# A nanobody interface with SirA-like protein

The target is SirA-like protein from Gammaproteobacteria: MIIAKTIDAKGLSCPLPLLKAKQGLHQIDAGECVEVLATDAGSVRDFHAFVALTAHVMVEFLEHQDHYRYVIQKA

The starting nanobody, numbered sequentially like the target, is: QVQLQESGGGLVQPGGSLRLSCAASGLTSRTPAMGWFRQAPGKEREFVAMILRYIDITDYADSVKGRFTISRDNGKNTVYLQMDSLKPEDTAVYYCAALRRYSRGRARPSDVDSWGQGTQVTVSS

Predicted complex (target, then binder):
Amino acid sequence: MIIAKTIDAKGLSCPLPLLKAKQGLHQIDAGECVEVLATDAGSVRDFHAFVALTAHVMVEFLEHQDHYRYVIQKA
Amino acid sequence: QVQLQESGGGLVQPGGSLRLSCAASGLTSRTPAMGWFRQAPGKEREFVAMILRYIDITDYADSVKGRFTISRDNGKNTVYLQMDSLKPEDTAVYYCAALRRYSRGRARPSDVDSWGQGTQVTVSS
């Protein structure tokens, strides 16, 4: 697993964490991952809905005490 | 520790129906999806259906679309597989699975964090 880009979206409200994630996915090669950190609880539905409707892979989702971590592999 | 317990398997005639249940305990955010896989004798374990835990999005293997329906309870701790219009080729051991990763159309056994013990479904005249 190669994380090519880490996006710190903590403190940002929907839809900004997902928009930044989409921008990051555009900037990497297929097979590489973006890591996104977010605090908005609404990001959970946004990210799972987005990934589930694409060919990308939700490689990891973690709910930490003070933020969420998403690792998405570009298809 | 994630534990998955299947129930509802059995013997049924072609065209019949069964409903499988999977009771889960110990789930964390590490497993954002749950699903069902099956294994027929002499074959590899194959994907059947998946449902996300955080949003009602489902995915199905082509061989079961329109016949099988996956659902979950409000508490997200029990997943069901309603199997209608059963065929002899649906005969298999059905395994509940908690998935650590997912993508549309690509759920594989390597994506599974935890398996249930399996429940036998036999479709025979």

All structures and outcomes here are computed, with effects on binding inferred from models of the complex rather than measured.

## CDR3 and the target strand

The first step is R101->I in the binder's CDR3, where arginine lies against the target's strand residues V57 and V59. The variant is predicted to bind more tightly and becomes the current lead. I101 touches only V59, and a compact hydrophobic side chain plausibly suits this valine surface.

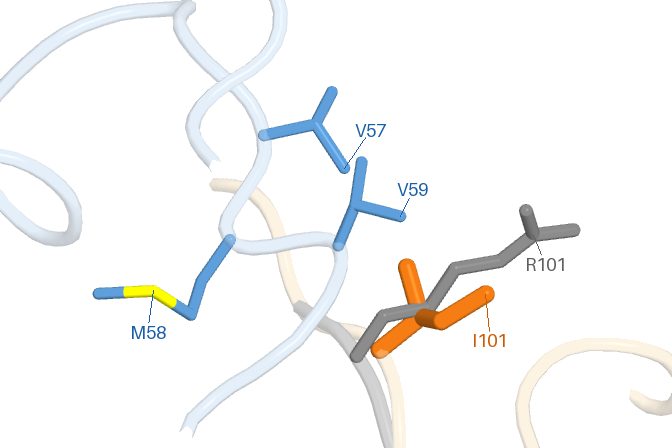
R101->I beside target V57, M58 and V59, with the old side chain gray, the new one orange and target residues blue. Throughout, dashed lines are the polar contacts of just the one model drawn; the text follows the consensus of the predictions, so the two can differ.

The second step combines P32->L + I57->V + I101->R + R104->G. Binder P32 touches target H48, I57 touches A49, A52 and L53, I101 touches V59, and R104 touches L53. The modelled interface improves, and all four mutations are carried forward. L32 reaches target M58, E60 and F61, V57 only grazes A52, the restored R101 meets V57, and G104 forms a backbone hydrogen bond with T54. Binder S29 loses target F61 and E63. No single mutation can be credited.

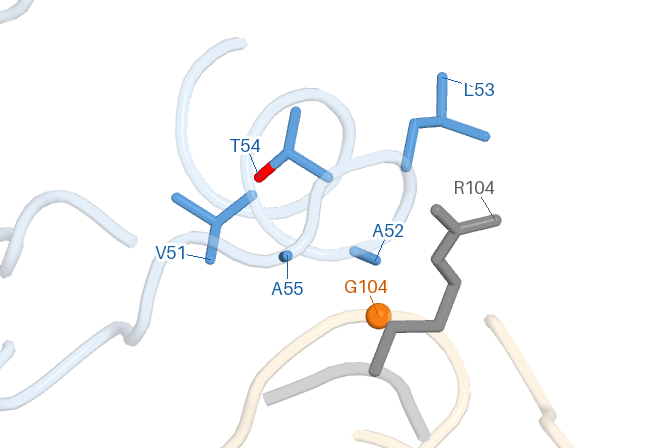
R104->G beside target residues V51 to A55.

Next comes Y102->V. This CDR3 tyrosine hydrogen-bonds to target H48, rests against H48, V51, A52 and M58, and pairs its backbone with M58. The variant is predicted to bind far more weakly. Valine keeps only the backbone pairing, and small gains elsewhere do not compensate. It is probably too short to fill the space between the target's helix and strand.

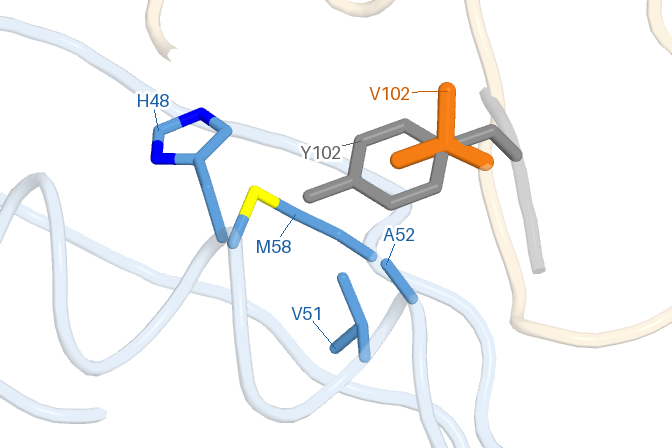
Y102->V among target H48, V51, A52 and M58.

## CDR2 and the helix face

In Y54->H + R100->V, the CDR2 tyrosine contacts target H48 and F61, while the CDR3 arginine only brushes M58 and V59. The modelled interface improves, making this the current lead. Both replacements keep the same partners, and binder L32 loses target E60, so the contacts do not explain the gain.

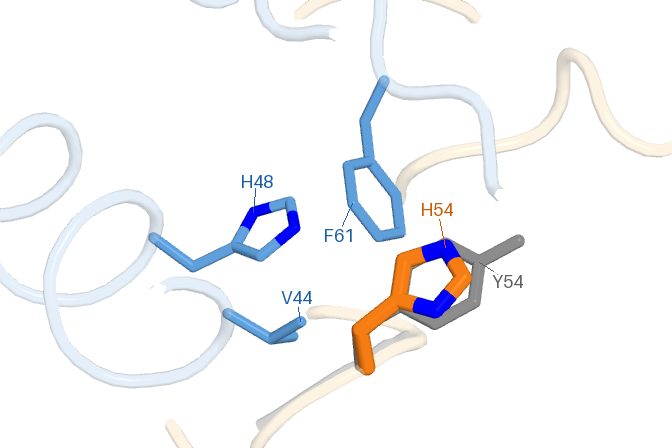
Y54->H near target V44, H48 and F61.

L52->Q + R101->M alters a binder leucine lightly touching target H48 and A52 and an arginine resting on V57. Predicted binding is much weaker. Q52 remains marginal and M101 reaches both V57 and V59, but binder Y102 loses target A52. A polar glutamine may support the tyrosine less well, although the mutations are not separated.

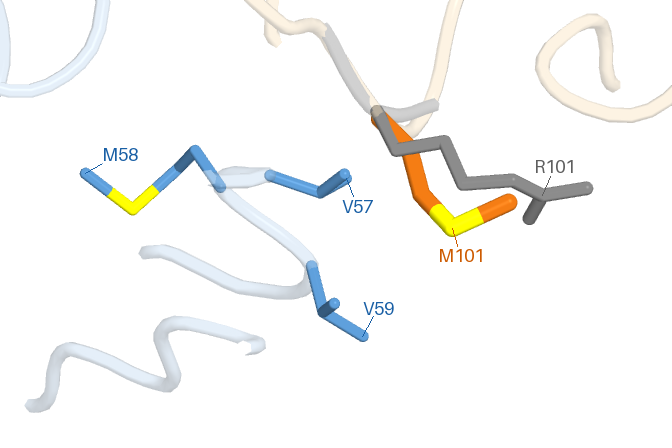
R101->M beside target V57, M58 and V59.

## CDR3 between the helix and the adjoining loop

Y102->R + G104->Y replaces both the tyrosine spanning target H48 to M58 and the glycine bonded to T54. The modelled interface deteriorates sharply, and the nanobody can no longer be placed reliably. Losing the ring or crowding the glycine site could each be responsible.

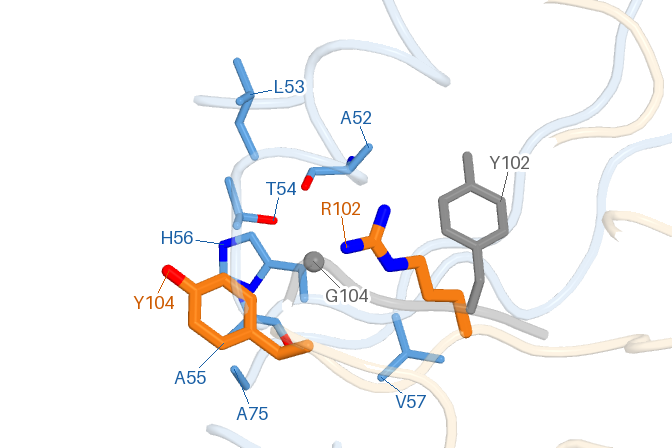
Y102->R + G104->Y overlaid on the lead's pose, near target A52 to V57 and A75.

G104->A adds just a methyl group where the binder's backbone meets target T54. This variant is predicted to bind more weakly. Alanine keeps the hydrogen bond and adds contact with L53 and T54, while binder S103 gains A55. Since the added contact does not help, glycine may permit a backbone shape or close approach that a side chain hinders.

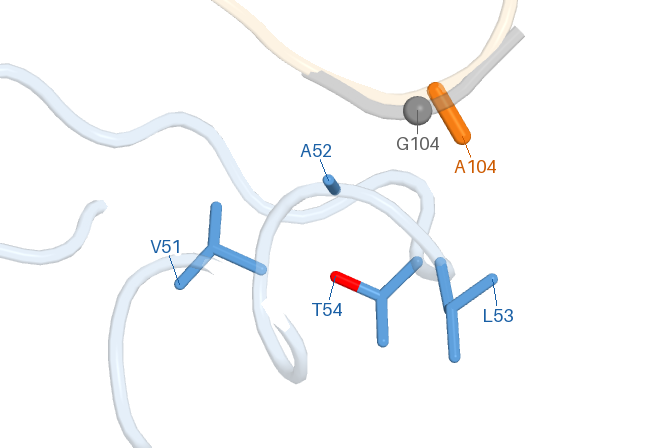
G104->A beside target V51, A52, L53 and T54.

T31->I + G105->R changes a CDR1 and a CDR3 residue, neither in consistent contact with the target. The pair is predicted to bind more tightly and joins the current lead. I31 still has no regular partner, but R105 lies against target A55. Binder R101 also gains V59, and G104 adds a backbone hydrogen bond to V51. A better-seated CDR3 is a likely explanation, though either mutation could contribute.

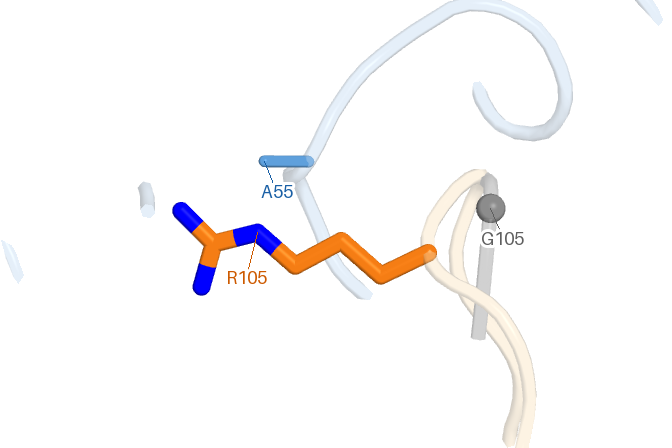
G105->R beside target A55.

The following step is R101->K + S103->N, at binder residues that both touch target V57, with R101 also reaching V59. The modelled interface deteriorates. N103 touches A55 and hydrogen-bonds to its backbone, but K101 loses V59 and binder R105 loses A55. The new bond apparently does not repay these losses.

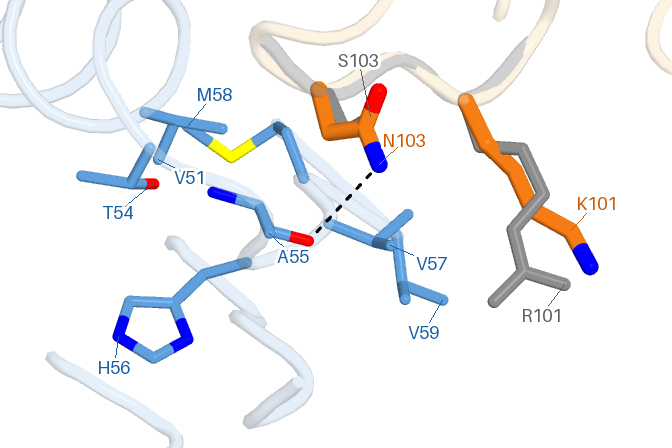
R101->K + S103->N near target V51 and T54 to V59.

Y102->K + R105->Y exchanges the tyrosine bonded to target H48 and M58 and the arginine on A55. Much weaker binding is predicted. K102 only skims V57 and M58, without the tyrosine's hydrogen bonds, and Y105 contacts A52. A flexible, charged chain is probably a poor substitute for a ring in this largely nonpolar site.

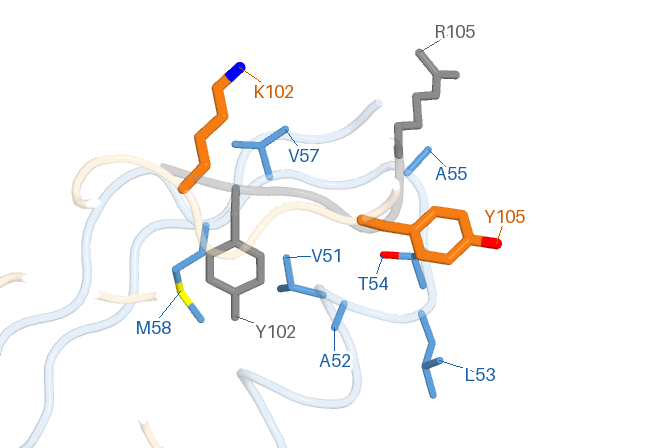
Y102->K + R105->Y near target V51 to A55, V57 and M58.

V100->Y enlarges a binder residue in faint contact with target M58 and V59. Predicted binding is essentially unchanged, and the lead keeps valine. Tyrosine is equally peripheral, suggesting that this side chain contributes little directly.

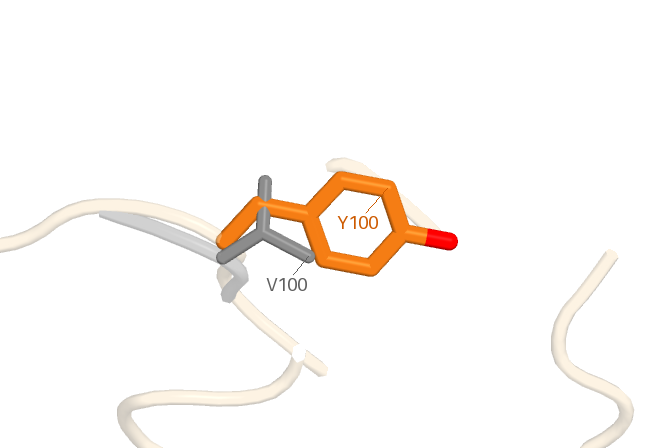
V100->Y, with no target residue near enough to be drawn.

G104->R returns the starting residue to a position whose backbone now bonds to target V51 and T54. The modelled interface deteriorates. Arginine touches L53, T54 and A55, but the V51 bond disappears and binder R105 loses A55. As with alanine, a side chain seems to disturb the loop's fit.

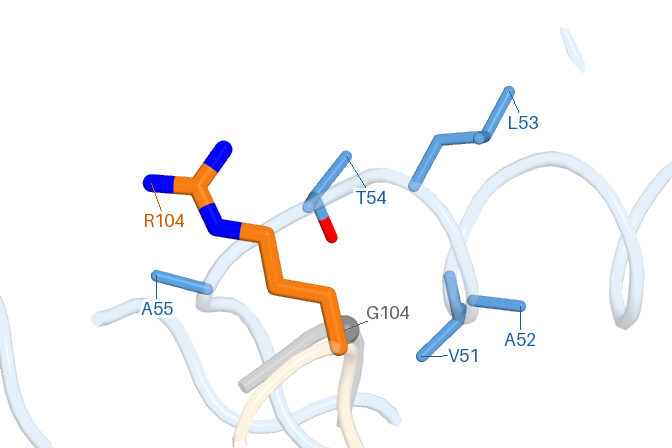
G104->R beside target residues V51 to A55.

## The helix and its margins

L52->I + Y102->D alters the binder leucine grazing target H48 and A52, together with the tyrosine that engages both closely. The variant is predicted to bind far more weakly, with no dependable binding arrangement. A short, charged aspartate beside target V51 and M58 is the likelier cause, though isoleucine's effect is not isolated.

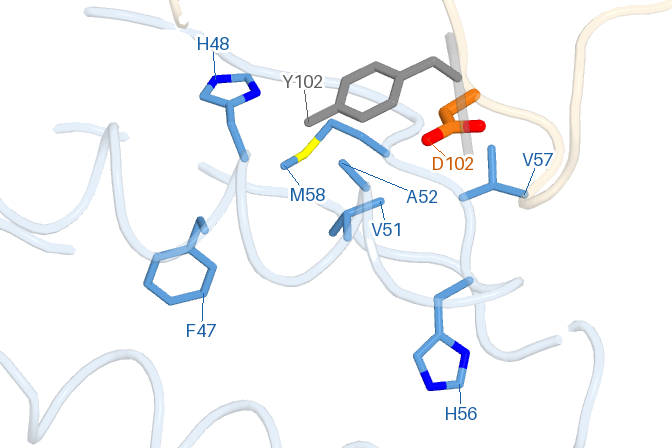
Y102->D overlaid on the lead's pose, among target F47, H48, V51, A52 and H56 to M58.

In V57->D + R105->G, the binder's CDR2 valine lightly touches target A52, and its arginine rests on A55. The modelled interface deteriorates markedly. Neither replacement holds a contact, binder H54 loses target H48, I55 loses A49, and Y102 loses its bond to the H48 backbone. Changing these two edge residues appears to loosen the grip on the helix.

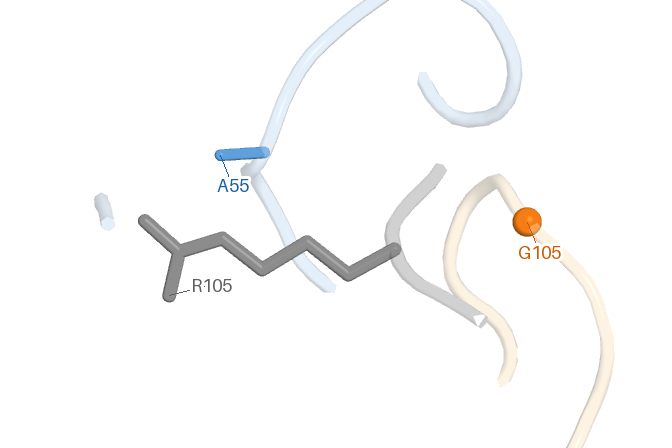
R105->G beside target A55.

L32->V + I55->K changes the CDR1 leucine on target M58 and F61 and the CDR2 isoleucine on R45, H48 and A49. Predicted binding falls steeply, and the model settles on no trustworthy placement. Valine may not reach the strand, and lysine would bring positive charge near target R45, but both explanations are conjectural.

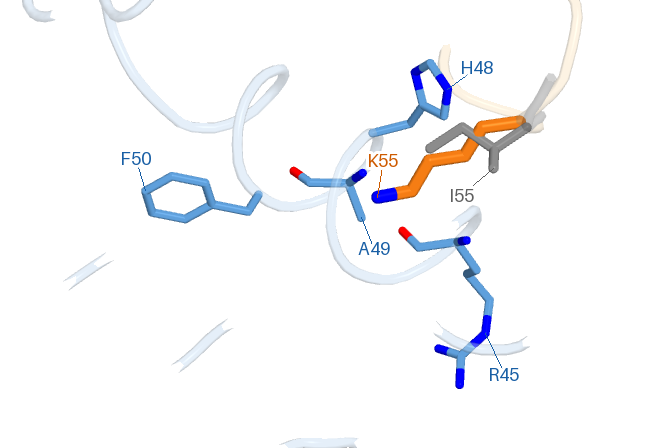
I55->K overlaid on the lead's pose, near target R45, H48, A49 and F50.

## CDR3 along the loop and strand

G104->S puts a small polar side chain where the binder's backbone bonds to target V51 and T54. The variant is predicted to bind more weakly. Serine touches L53 and T54 and adds a hydrogen bond to the T54 backbone, yet the V51 bond is lost, and binder S103 takes over A55 from R105. Even a side chain able to hydrogen-bond seems to shift the loop unfavorably.

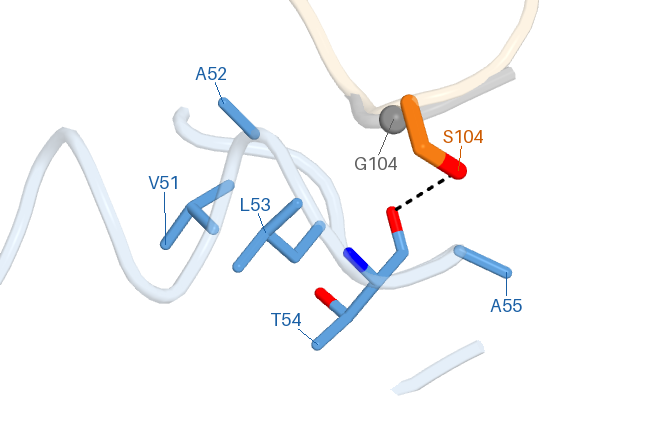
G104->S beside target residues V51 to A55.

R101->S shortens the binder residue covering target V57 and V59. The modelled interface holds about level, and the lead retains arginine. Serine makes only faint contact with V57, M58 and V59, so neither arginine's length nor its charge appears essential.

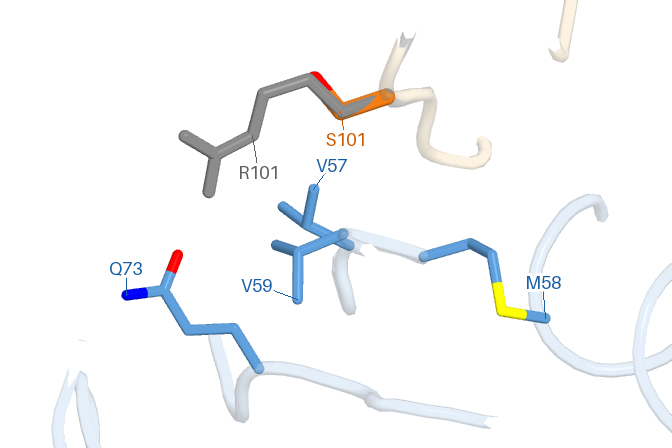
R101->S near target V57, M58, V59 and Q73.

S103->N + R105->Q alters the binder residues resting on target V57 and A55, respectively. This pair is predicted to bind far more weakly. N103 keeps V57, whereas Q105 has no consistent partner. Losing A55 may matter, but asparagine also featured in an earlier setback and may share responsibility.

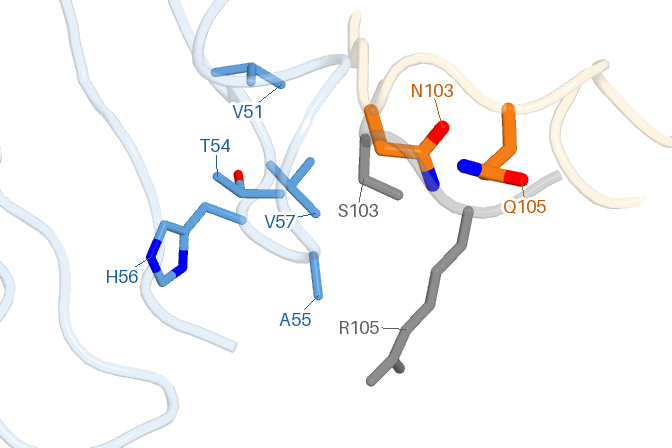
S103->N + R105->Q near target V51 and T54 to V57.

L32->H + G104->Y replaces the leucine on target M58 and F61 and the glycine bonded to V51 and T54. The modelled interface deteriorates severely, leaving the nanobody's position uncertain. A bulky residue at 104 probably disrupts the close backbone fit, and the more polar H32 may add to the damage.

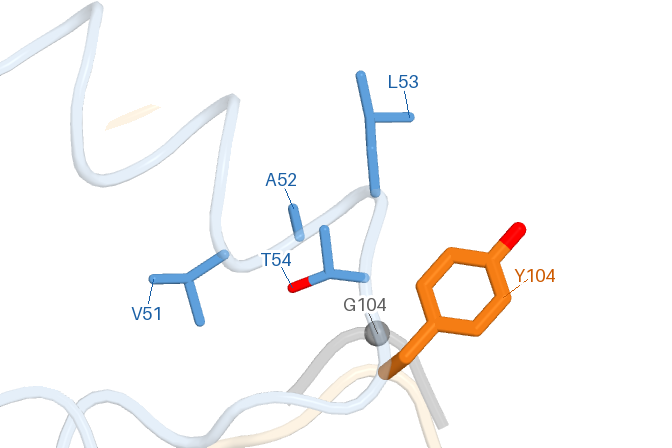
G104->Y overlaid on the lead's pose, beside target V51, A52, L53 and T54.

## What the target asks of a binder

The best design is the lead established by T31->I + G105->R. Relative to the start it carries T31->I + P32->L + Y54->H + I57->V + R100->V + R104->G + G105->R. It is predicted to bind far more tightly, and its interface is modelled with confidence.

Its sequence is: QVQLQESGGGLVQPGGSLRLSCAASGLTSRILAMGWFRQAPGKEREFVAMILRHIDVTDYADSVKGRFTISRDNGKNTVYLQMDSLKPEDTAVYYCAALVRYSGRRARPSDVDSWGQGTQVTVSS

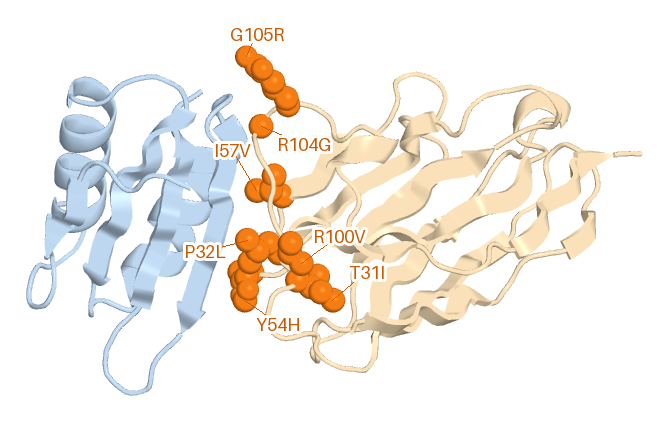
The final complex, with the target pale blue, the binder pale orange and side chains that differ from the start as orange spheres.

The predictions favor a binder centered on Y102, whose side chain sits among target H48, V51, A52 and M58 and hydrogen-bonds to H48, while its backbone pairs with M58. They also favor glycine at 104, with its backbone bonded to target V51 and T54. Every variant lacking the tyrosine fares far worse, and alanine, serine and arginine at 104 each weaken predicted binding despite adding side-chain contacts.

Around this core, the favored design has hydrophobic L32 on target M58 and F61, the ring of H54 on H48 and F61, and hydrophobic I55 against the helix at R45, H48 and A49. Small S103 meets target V57, and long R105 reaches A55. These preferences are less certain because they come from combined mutations. Binder positions 100 and 101 are more tolerant.

The predictions argue chiefly against short or charged replacements for Y102 and against adding a side chain at 104. More tentatively, they discourage lysine at 55, aspartate at 57, glutamine at 52 and asparagine at 103. On this surface, they favor preserving the close fit of CDR3 over adding contacts at its edge.